Client: The site centres on a helix glutamate with three positively charged antibody side chains around it. The target is an exonuclease domain-containing protein from the Bacillus cereus group.

Target sequence: MDRDQFVLLDTETIGLTLTDQIIEISVIDLNGNILLNSLVKPTINIPAEAASIHGITNAMVHDAPSWKAIYKELREVTVGKTLLIYNDEYDIGMIENTCIANKIEFKNLRILNPNVL

Starting antibody Fv: VH: EVQLVESGGGLVQPGGSLRLSCAASGFVFSYYRIHWVRQAPGKGLEWVAYIKANDDLTDYADSVKGRFTISADTSKNTAYLQMNSLRAEDTAVYYCSRAAKDRDGGLLLIYWGQGTLVTVSS VL: DIQMTQSPSSLSASVGDRVTITCRASQAISNLLAWYQQKPGKAPKLLIYAASNLQSGVPSRFSGSGSGTDFTLTISSLQPEDFATYYCQSTSSTPTFGQGTKVEIK

Predicted starting complex, target first:
């Protein structure tokens, strides 16, 4: 199987709700090369309780790129590739929620849940 | 905004067939599980079937296995429930729902349609 | 596969009462449990997920607790709009609902 066709996605969100926004996203290839790694400025404040758990504060994201900029990069680094996501319905849900919060049209990404193989 | 609209309910005789539709909008249809959940008059909720089009996954409750078939047309953002060999106990309001998953992988039925009534009676 | 047993099947209570509904799974399901509210003629509404997490827009008088096999939904101070039927659901890939608990306001 050609490993160069795949990338791995990982995200951090404001909190634990099903409508929380992404505040950190990374994409790596199967060789461990970082294709995207960024904080994301959310449209609302990060509660102190959430920051105490994941370590990302409002100060850290104050000058971070907007989701509009990060989503553009996400699309660019995933062109022609398949995202391997174990909890795909959760992570895709967070991407769509973050697009909605930033008034950005969510576009198709090619996704494979490794547990389905 | 996520929307789900069921249609195709009606009155049908035992042994008959009916096809329900669930028209969806506001999300990328193929990524999520679309569930059918039914509720007989005065009774509780009963899961019936799901489809996840991106993965070609389907599953059915034992009570409908072999009689009901779930399918999807992703170009129309629509799921279908083909119901054959209908019985009186299939009389229910049929809801479609789009699932979401929580961080722990728990399956949650957050978005629901209005439901469509199926009556199986002589 | 997993059976969900709710109790009580119905109850009557006054505005301001503390109401407790229980749900028991036939086998351990960790925290993979949700609670729904359904009013007559309406689709169910998610209240609680992962046993204890409050869904967005749900009043803080609702809370959930438990893990493993025994779970509880609590309404700390019952309001007139809480007249409804409540369902628990195992959140596995083949969702299984409890039989429901009807809450009537005196």
């Amino acid at each position: 199987m050609d490993r160069d066709q795949f990338v791995l996605l990982d995200t951090e969100t404001i909190g634990l709700t099903l409508t929380d926004q992404i505040i950190e996203i990374s994409v790596i290839d199967l060789n461990g090369n970082i294709l995207l790694n960024s904080l994301v400025k959310p449209t609302i404040n990060i509660p102190a309780e959430a920051a105490s758990i994941h370590g990302i504060t409002n100060a850290m994201v104050h000058d971070a790129p907007s989701w509009k900029a990060i989503y553009k990069e996400l699309r660019e680094v995933t062109v022609g590739k398949t995202l391997l996501i174990y909890n795909d319905e959760y992570d895709i849900g967070m991407i769509e929620n973050t697009c909605i919060a930033n008034k950005i049209e969510f576009k198709n990404l090619r996704i494979l849940n490794p547990n389905v193989l | 905004e996520v929307q789900l609209v069921e249609s195709g309910g009606g009155l049908v005789q035992p042994g008959g067939s009916l096809r329900l539709s669930c028209a969806a909008s506001g999300f990328v249809f193929s990524y999520y599980r679309i569930h059918w959940v039914r509720q007989a008059p005065g009774k509780g909720l009963e899961w019936v079937a799901y489809i996840k089009a991106n993965d070609d996954l389907t599953d059915y409750a034992d009570s409908v296995k072999g009689r009901f078939t779930i399918s999807a047309d992703t170009s129309k953002n629509t799921a279908y429930l083909q119901m054959n060999s209908l019985r009186a106990e299939d009389t229910a309001v049929y809801y479609c729902s789009r699932a979401a998953k929580d961080r722990d992988g728990g399956l949650l039925l957050i978005y629901w349609g209005q439901g469509t009534l199926v009556t199986v009676s002589s | 596969d997993i059976q969900m047993t709710q109790s009580p099947s119905s109850l009557s209570a006054s505005v301001g009462d503390r109401v407790t509904i229980t749900c028991r799974a036939s086998q351990a399901i960790s925290n993979l449990l949700a609670w729904y509210q359904q009013k007559p003629g309406k689709a169910p509404k998610l209240l609680i997920y992962a046993a204890s997490n409050l869904q967005s827009g749900v009043p803080s008088r609702f809370s959930g607790s438990g893990s493993g096999t025994d779970f509880t939904l609590t309404i700390s101070s019952l309001q007139p709009e809480d007249f409804a039927t409540y369902y628990c659901q195992s959140t596995s890939s083949t969702p299984t609902f409890g039989q429901g608990t009807k809450v009537e306001i005196k």

Consultant: That glutamate is E89. Nothing here is measured; all structures and effects on binding are computed predictions. Numbering is sequential along each chain. Antibody residues are marked heavy or light, and unmarked ones are the target's. Each mutant is built on and compared with the reference, the best design so far.

Client: Heavy K101 rests against E89 and Y90, heavy G105 grazes N87, and light Q55 grazes L18. Predict the outcome of heavy K101P, heavy G105N and light Q55F on complex formation.

Consultant: It is predicted to be strongly disfavoured. The proline shifts to G93 and M94, the asparagine finds no lasting partner, and the phenylalanine meets L18. Salt bridges to E89 and E12 vanish elsewhere, suggesting disturbed loops.

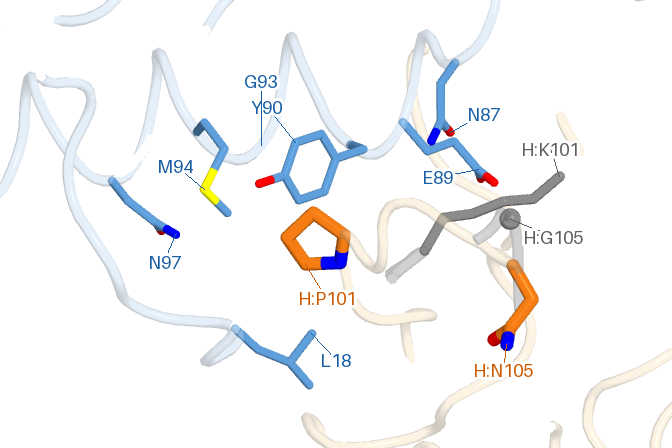
Heavy K101P and G105N near N87, E89 and Y90, with old side chains gray, new ones orange and target residues blue. Here and below, any dashes link polar atoms that lie close in one sampled model; the description keeps to bonds found in a majority of the models.

Client: Heavy K52 pairs with D88 and E89, heavy D55 sits by D88 and V116, and heavy R103 engages E12, N87 and Y90. Can you tell me whether heavy K52F, D55F and R103G improve or worsen binding?

Consultant: They are predicted to worsen it greatly, and no reliable complex emerges. Removing two positive charges from an acidic site is a plausible cause.

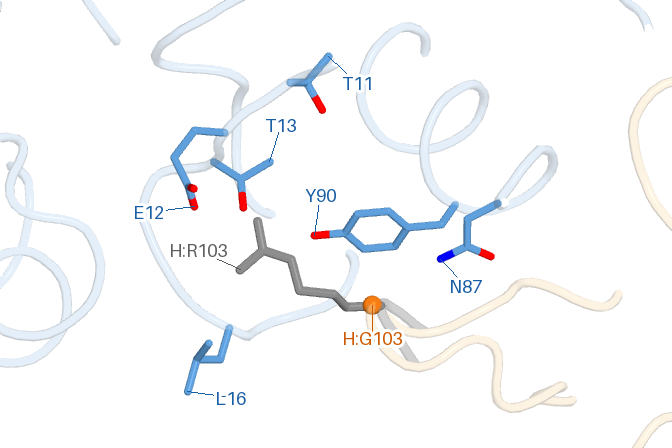
Heavy R103G beside E12, N87 and Y90.

Client: Is the mutant with heavy D102E, R103Y and L108N worth pursuing? Besides that arginine, it replaces an aspartate with a backbone hydrogen bond to N87 and a leucine touching L18.

Consultant: No, it is expected to bind far worse. Its placement is uncertain, but tyrosine lacks the arginine's charge, and asparagine probably covers the greasy L18 poorly.

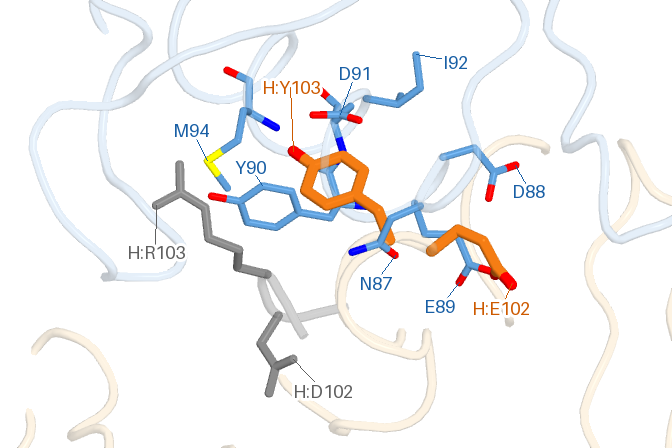
Heavy R103Y and D102E laid onto the reference pose, near N87, E89 and Y90.

Client: Heavy R33 forms a salt bridge with E89, which heavy L107 only brushes, and heavy R103 forms one with E12. Do heavy R33K, R103K and L107P make a weaker binder?

Consultant: No, predicted binding is about unchanged, and the reference stays. Heavy K103 keeps N87 and Y90 but loses E12, heavy K33 hardly reaches E89, and the proline has no stable contact. The E12 bridge therefore looks dispensable.

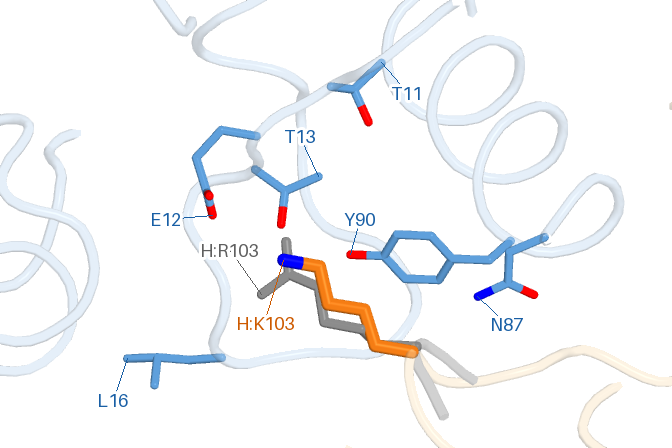
Heavy R103K with E12, N87 and Y90.

Client: Heavy Y31 nestles among I92, F106 and I111 and hydrogen-bonds to the L109 backbone. Heavy D55 touches V116, and heavy K101 touches E89 and Y90. Determine whether binding rises after heavy Y31F, D55E and K101R.

Consultant: No, it is predicted to fall. Phenylalanine keeps the packing without the hydrogen bond, and glutamate still faces the like-charged D88. Arginine gains a bridge to E89 while heavy K52 loses one. Any of the swaps could contribute.

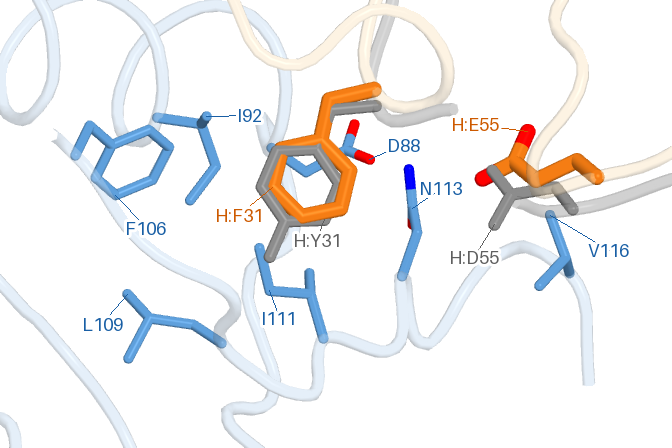
Heavy Y31F and D55E among D88, I92, F106 and L109.

Client: Heavy F27 skims E96, as heavy G105 does N87. Predict the effect of heavy F27Y and G105T on complex formation.

Consultant: It is predicted to be heavily disfavoured, with no dependable arrangement. Such faint contacts don't explain that, though the loop may need glycine's flexibility.

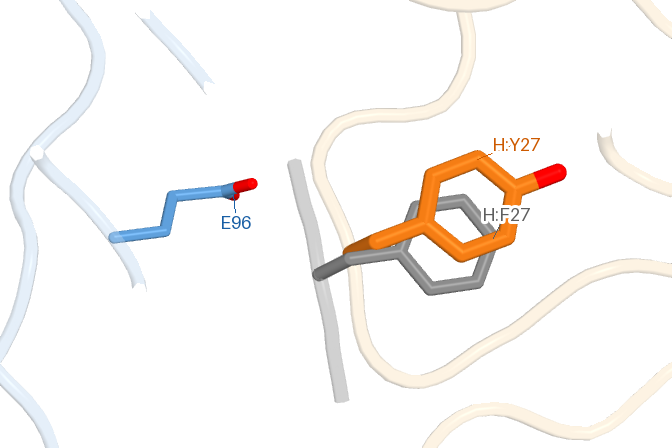
Heavy F27Y next to E96.

Client: Heavy Y32 lies on G93 and hydrogen-bonds to E96, heavy D55 neighbours D88 and V116, and light Y49 covers L18 and bonds to the L16 backbone. Do heavy Y32D, heavy D55N and light Y49F improve or worsen binding?

Consultant: They worsen it in the prediction. The asparagine loses touch, the phenylalanine lies on T17 and L18, and the aspartate sits near E96. Repulsion there may explain why heavy V28 and Y31 lose their bonds to E96 and L109.

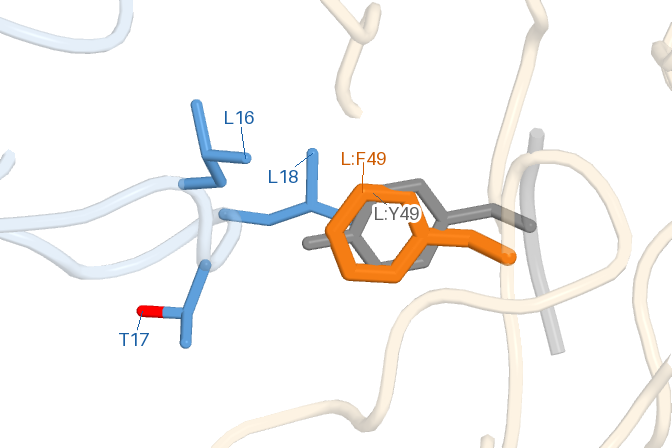
Light Y49F by L16, T17 and L18.

Client: Is heavy Y32N with heavy R103Y worth pursuing? The old tyrosine contacts G93 and E96, and the arginine E12, N87 and Y90.

Consultant: No, computed binding is much worse, and the docking is unresolved. Losing both the ring's packing and a positive charge may be responsible.

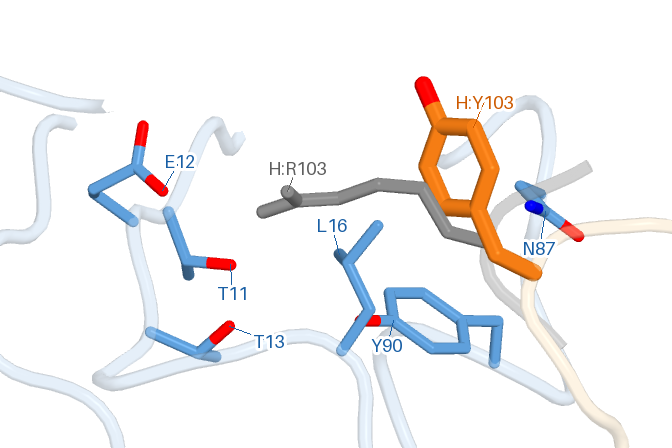
Heavy R103Y near E12, N87 and Y90.

Client: Heavy K101 leans on E89 and Y90, while heavy G105 and L107 just reach N87 and E89, respectively. Do heavy K101T, G105S and L107D weaken binding?

Consultant: Yes, it is modelled as far weaker, without a trustworthy structure. Removing a positive charge and adding a negative one near E89 is probably costly, as losing glycine may be.

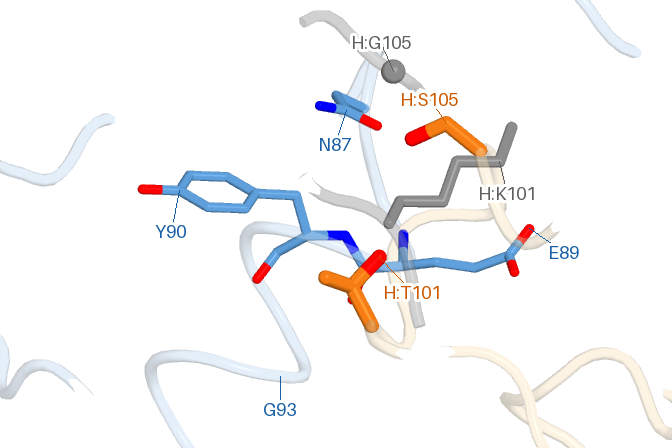
Heavy K101T and G105S laid onto the reference pose, by N87, E89 and Y90.

Client: Heavy G26 has no lasting contact, heavy F27 skims E96, and heavy I110 touches L18. Determine whether binding rises after heavy G26R, F27I and I110L.

Consultant: Yes, predicted binding rises, and this becomes the reference. Isoleucine settles against E96, leucine keeps L18, and arginine brushes E96 and I100. Heavy K101 takes over an E89 bridge from heavy K52, and light Q55 bonds to the L18 backbone. The fit seems closer, but no single swap can take the credit.

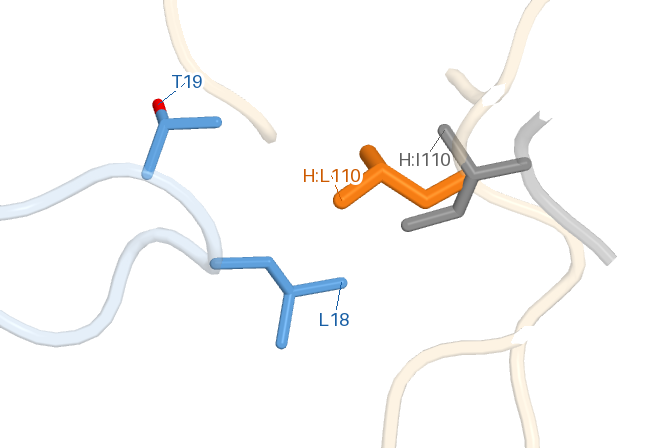
Heavy I110L beside L18 and T19.

Client: Heavy Y31 sits among I92, F106 and I111, heavy K52 pairs with D88, and light S56 touches T17. Predict how heavy Y31W, heavy K52I and light S56E affect complex formation.

Consultant: It is predicted to be strongly disfavoured, with no settled binding mode. Tryptophan may be too bulky, and the other swaps make the antibody more negative against an acidic surface.

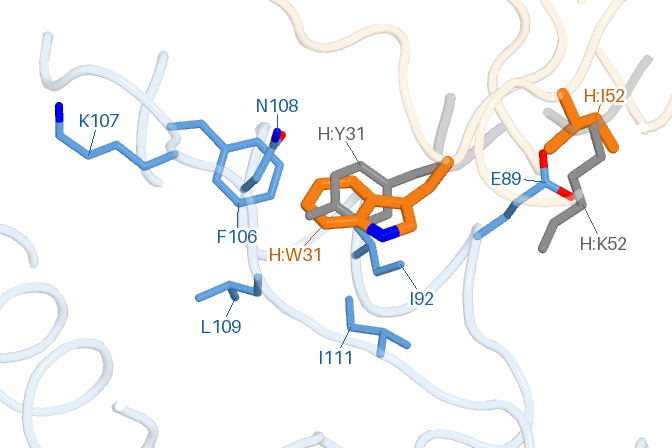
Heavy Y31W and K52I with E89, I92, F106 and I111.

Client: Heavy V28 touches F106 and has a backbone hydrogen bond to E96, while heavy Y32 contacts G93 and E96. Can you tell me whether heavy V28T and Y32L improve or worsen binding?

Consultant: They are predicted to improve it, so both join the reference. Threonine keeps the valine's contacts, while leucine lies against E89 and I92. Hydrophobic packing there may be what aspartate and asparagine could not supply, although the leucine is never tried alone.

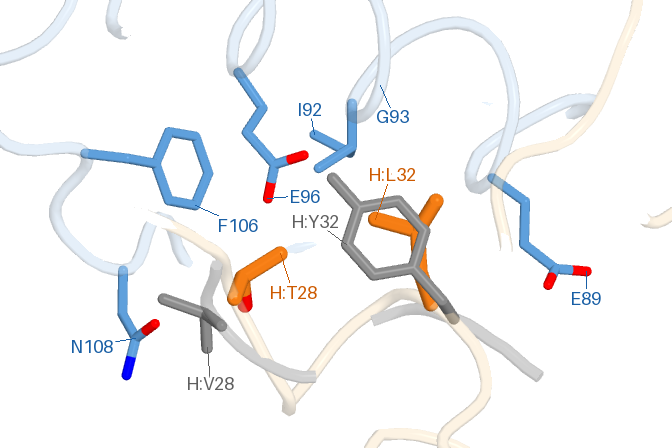
Heavy Y32L and V28T near E89, I92, E96 and F106.

Client: Heavy K101 now hydrogen-bonds to N87 and touches E89, and light S92 has no regular partner. Is heavy K101R with light S92G worth pursuing?

Consultant: No, it is expected to bind far worse. Arginine forms a salt bridge with E89 and meets Y90, while light Y49 loses a bond to the L18 backbone. The contacts don't account for so large a drop.

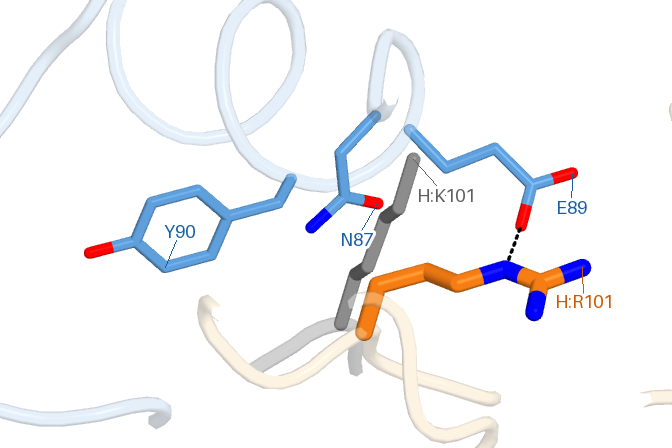
Heavy K101R by N87, E89 and Y90, with the reference laid onto the mutant's pose.

Client: Does heavy K101R weaken binding when paired with light N53S? The lysine again starts on N87 and E89, and the asparagine makes no sustained contact.

Consultant: Yes, predicted binding is far weaker, although arginine again bridges to E89 and the serine stays clear. Both mutants point to the arginine, whose larger, flat head may fit less well than lysine's.

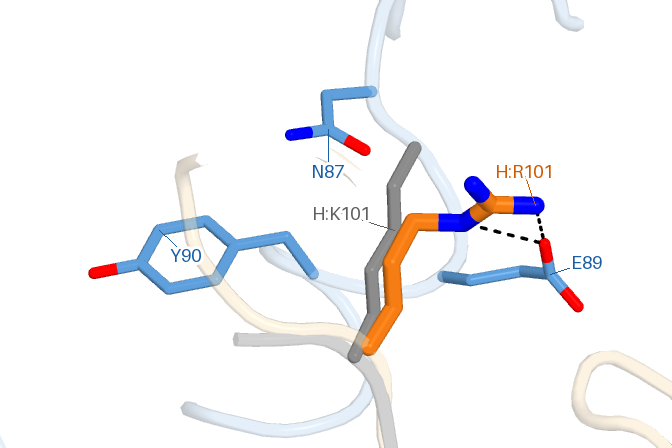
Heavy K101R with N87, E89 and Y90.

Client: Heavy K52 pairs with D88, heavy D55 lies by D88 and V116, and heavy R98 pairs with E96. Determine whether binding rises after heavy K52H, D55M and R98K.

Consultant: No, computed binding falls sharply, and the antibody cannot be placed reliably. Mostly neutral histidine probably gives up the D88 bridge, and lysine may not reach E96.

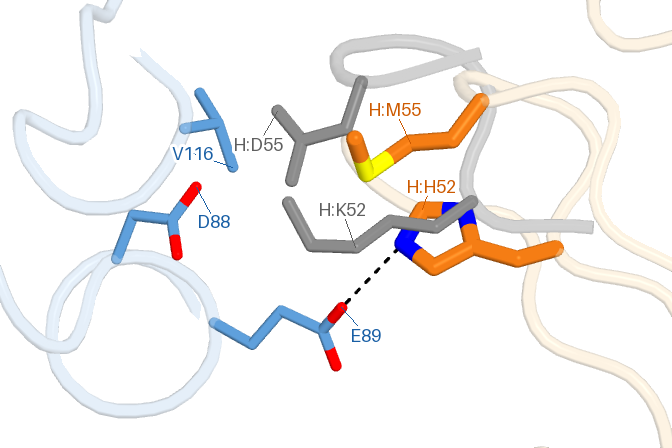
Heavy D55M and K52H near D88, E89 and V116.

Client: Heavy R33 bridges to E89, while heavy N54 and light Y49 bond to the backbones of I111 and L18, respectively. Predict the outcome of heavy R33Q, heavy N54S and light Y49F.

Consultant: Complex formation is predicted to be favoured, making this the reference. Glutamine hydrogen-bonds to E89, serine lets go, and phenylalanine covers T17 and L18. Heavy K52 and K101 both gain bridges to E89, perhaps because positive charge is less crowded. Light Y49F also appears in a losing mutant, so its own effect is unclear.

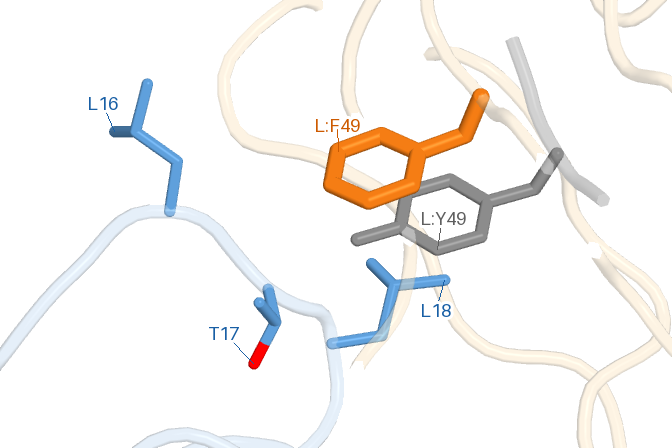
Light Y49F alongside L16, T17 and L18.

Client: Heavy R26 brushes the surface around E96 and I100, and heavy K101 bridges to E89. Do heavy R26G and K101P improve or worsen binding?

Consultant: They are predicted to worsen it greatly. Glycine stays peripheral, proline again moves to G93 and M94, heavy Q33 loses E89, and heavy L32 loses I92. The proline is the likelier cause, since it removes a charge and constrains the loop.

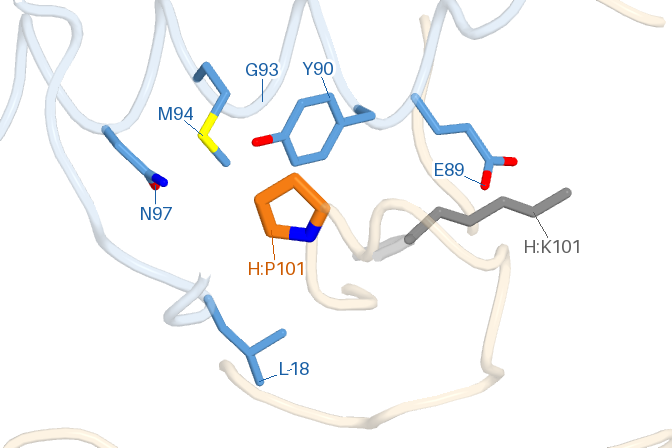
Heavy K101P among E89, Y90, G93 and M94.

Client: Which design comes out best overall?

Consultant: The one carrying heavy G26R, F27I, V28T, Y32L, R33Q, N54S and I110L with light Y49F. It is predicted to bind far better than the start, with a confidently modelled interface.

Its sequence: VH: EVQLVESGGGLVQPGGSLRLSCAASRITFSYLQIHWVRQAPGKGLEWVAYIKASDDLTDYADSVKGRFTISADTSKNTAYLQMNSLRAEDTAVYYCSRAAKDRDGGLLLLYWGQGTLVTVSS VL: DIQMTQSPSSLSASVGDRVTITCRASQAISNLLAWYQQKPGKAPKLLIFAASNLQSGVPSRFSGSGSGTDFTLTISSLQPEDFATYYCQSTSSTPTFGQGTKVEIK

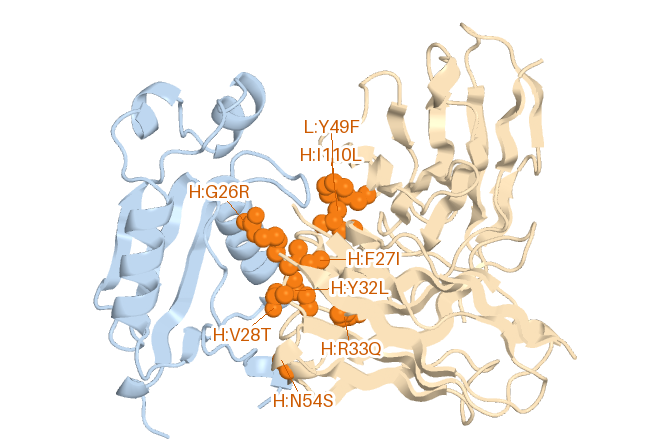
The whole final complex, with the target pale blue, the antibody pale orange and side chains that differ from the start as orange spheres.

Client: What does this target want from a binder?

Consultant: The predictions favour well-placed positive charge on the acidic helix: heavy K52 at D88 and E89, heavy K101 at E89, and heavy R98 at E96, with neutral heavy Q33 also bonding to E89. Heavy position 103 appears to accept arginine or lysine against N87 and Y90.

They also favour hydrophobic cover on either side. Heavy Y31 and L32 meet I92, with the tyrosine bonding to the L109 backbone, while heavy I27 and T28 hold E96. Heavy L108, heavy L110 and light F49 surround L18.

They disfavour replacing heavy K101, even with arginine, replacing heavy K52 or G105, removing the charge at heavy 103, and adding acids near E89 or E96. Because the swaps all come in groups, each of these preferences remains an inference.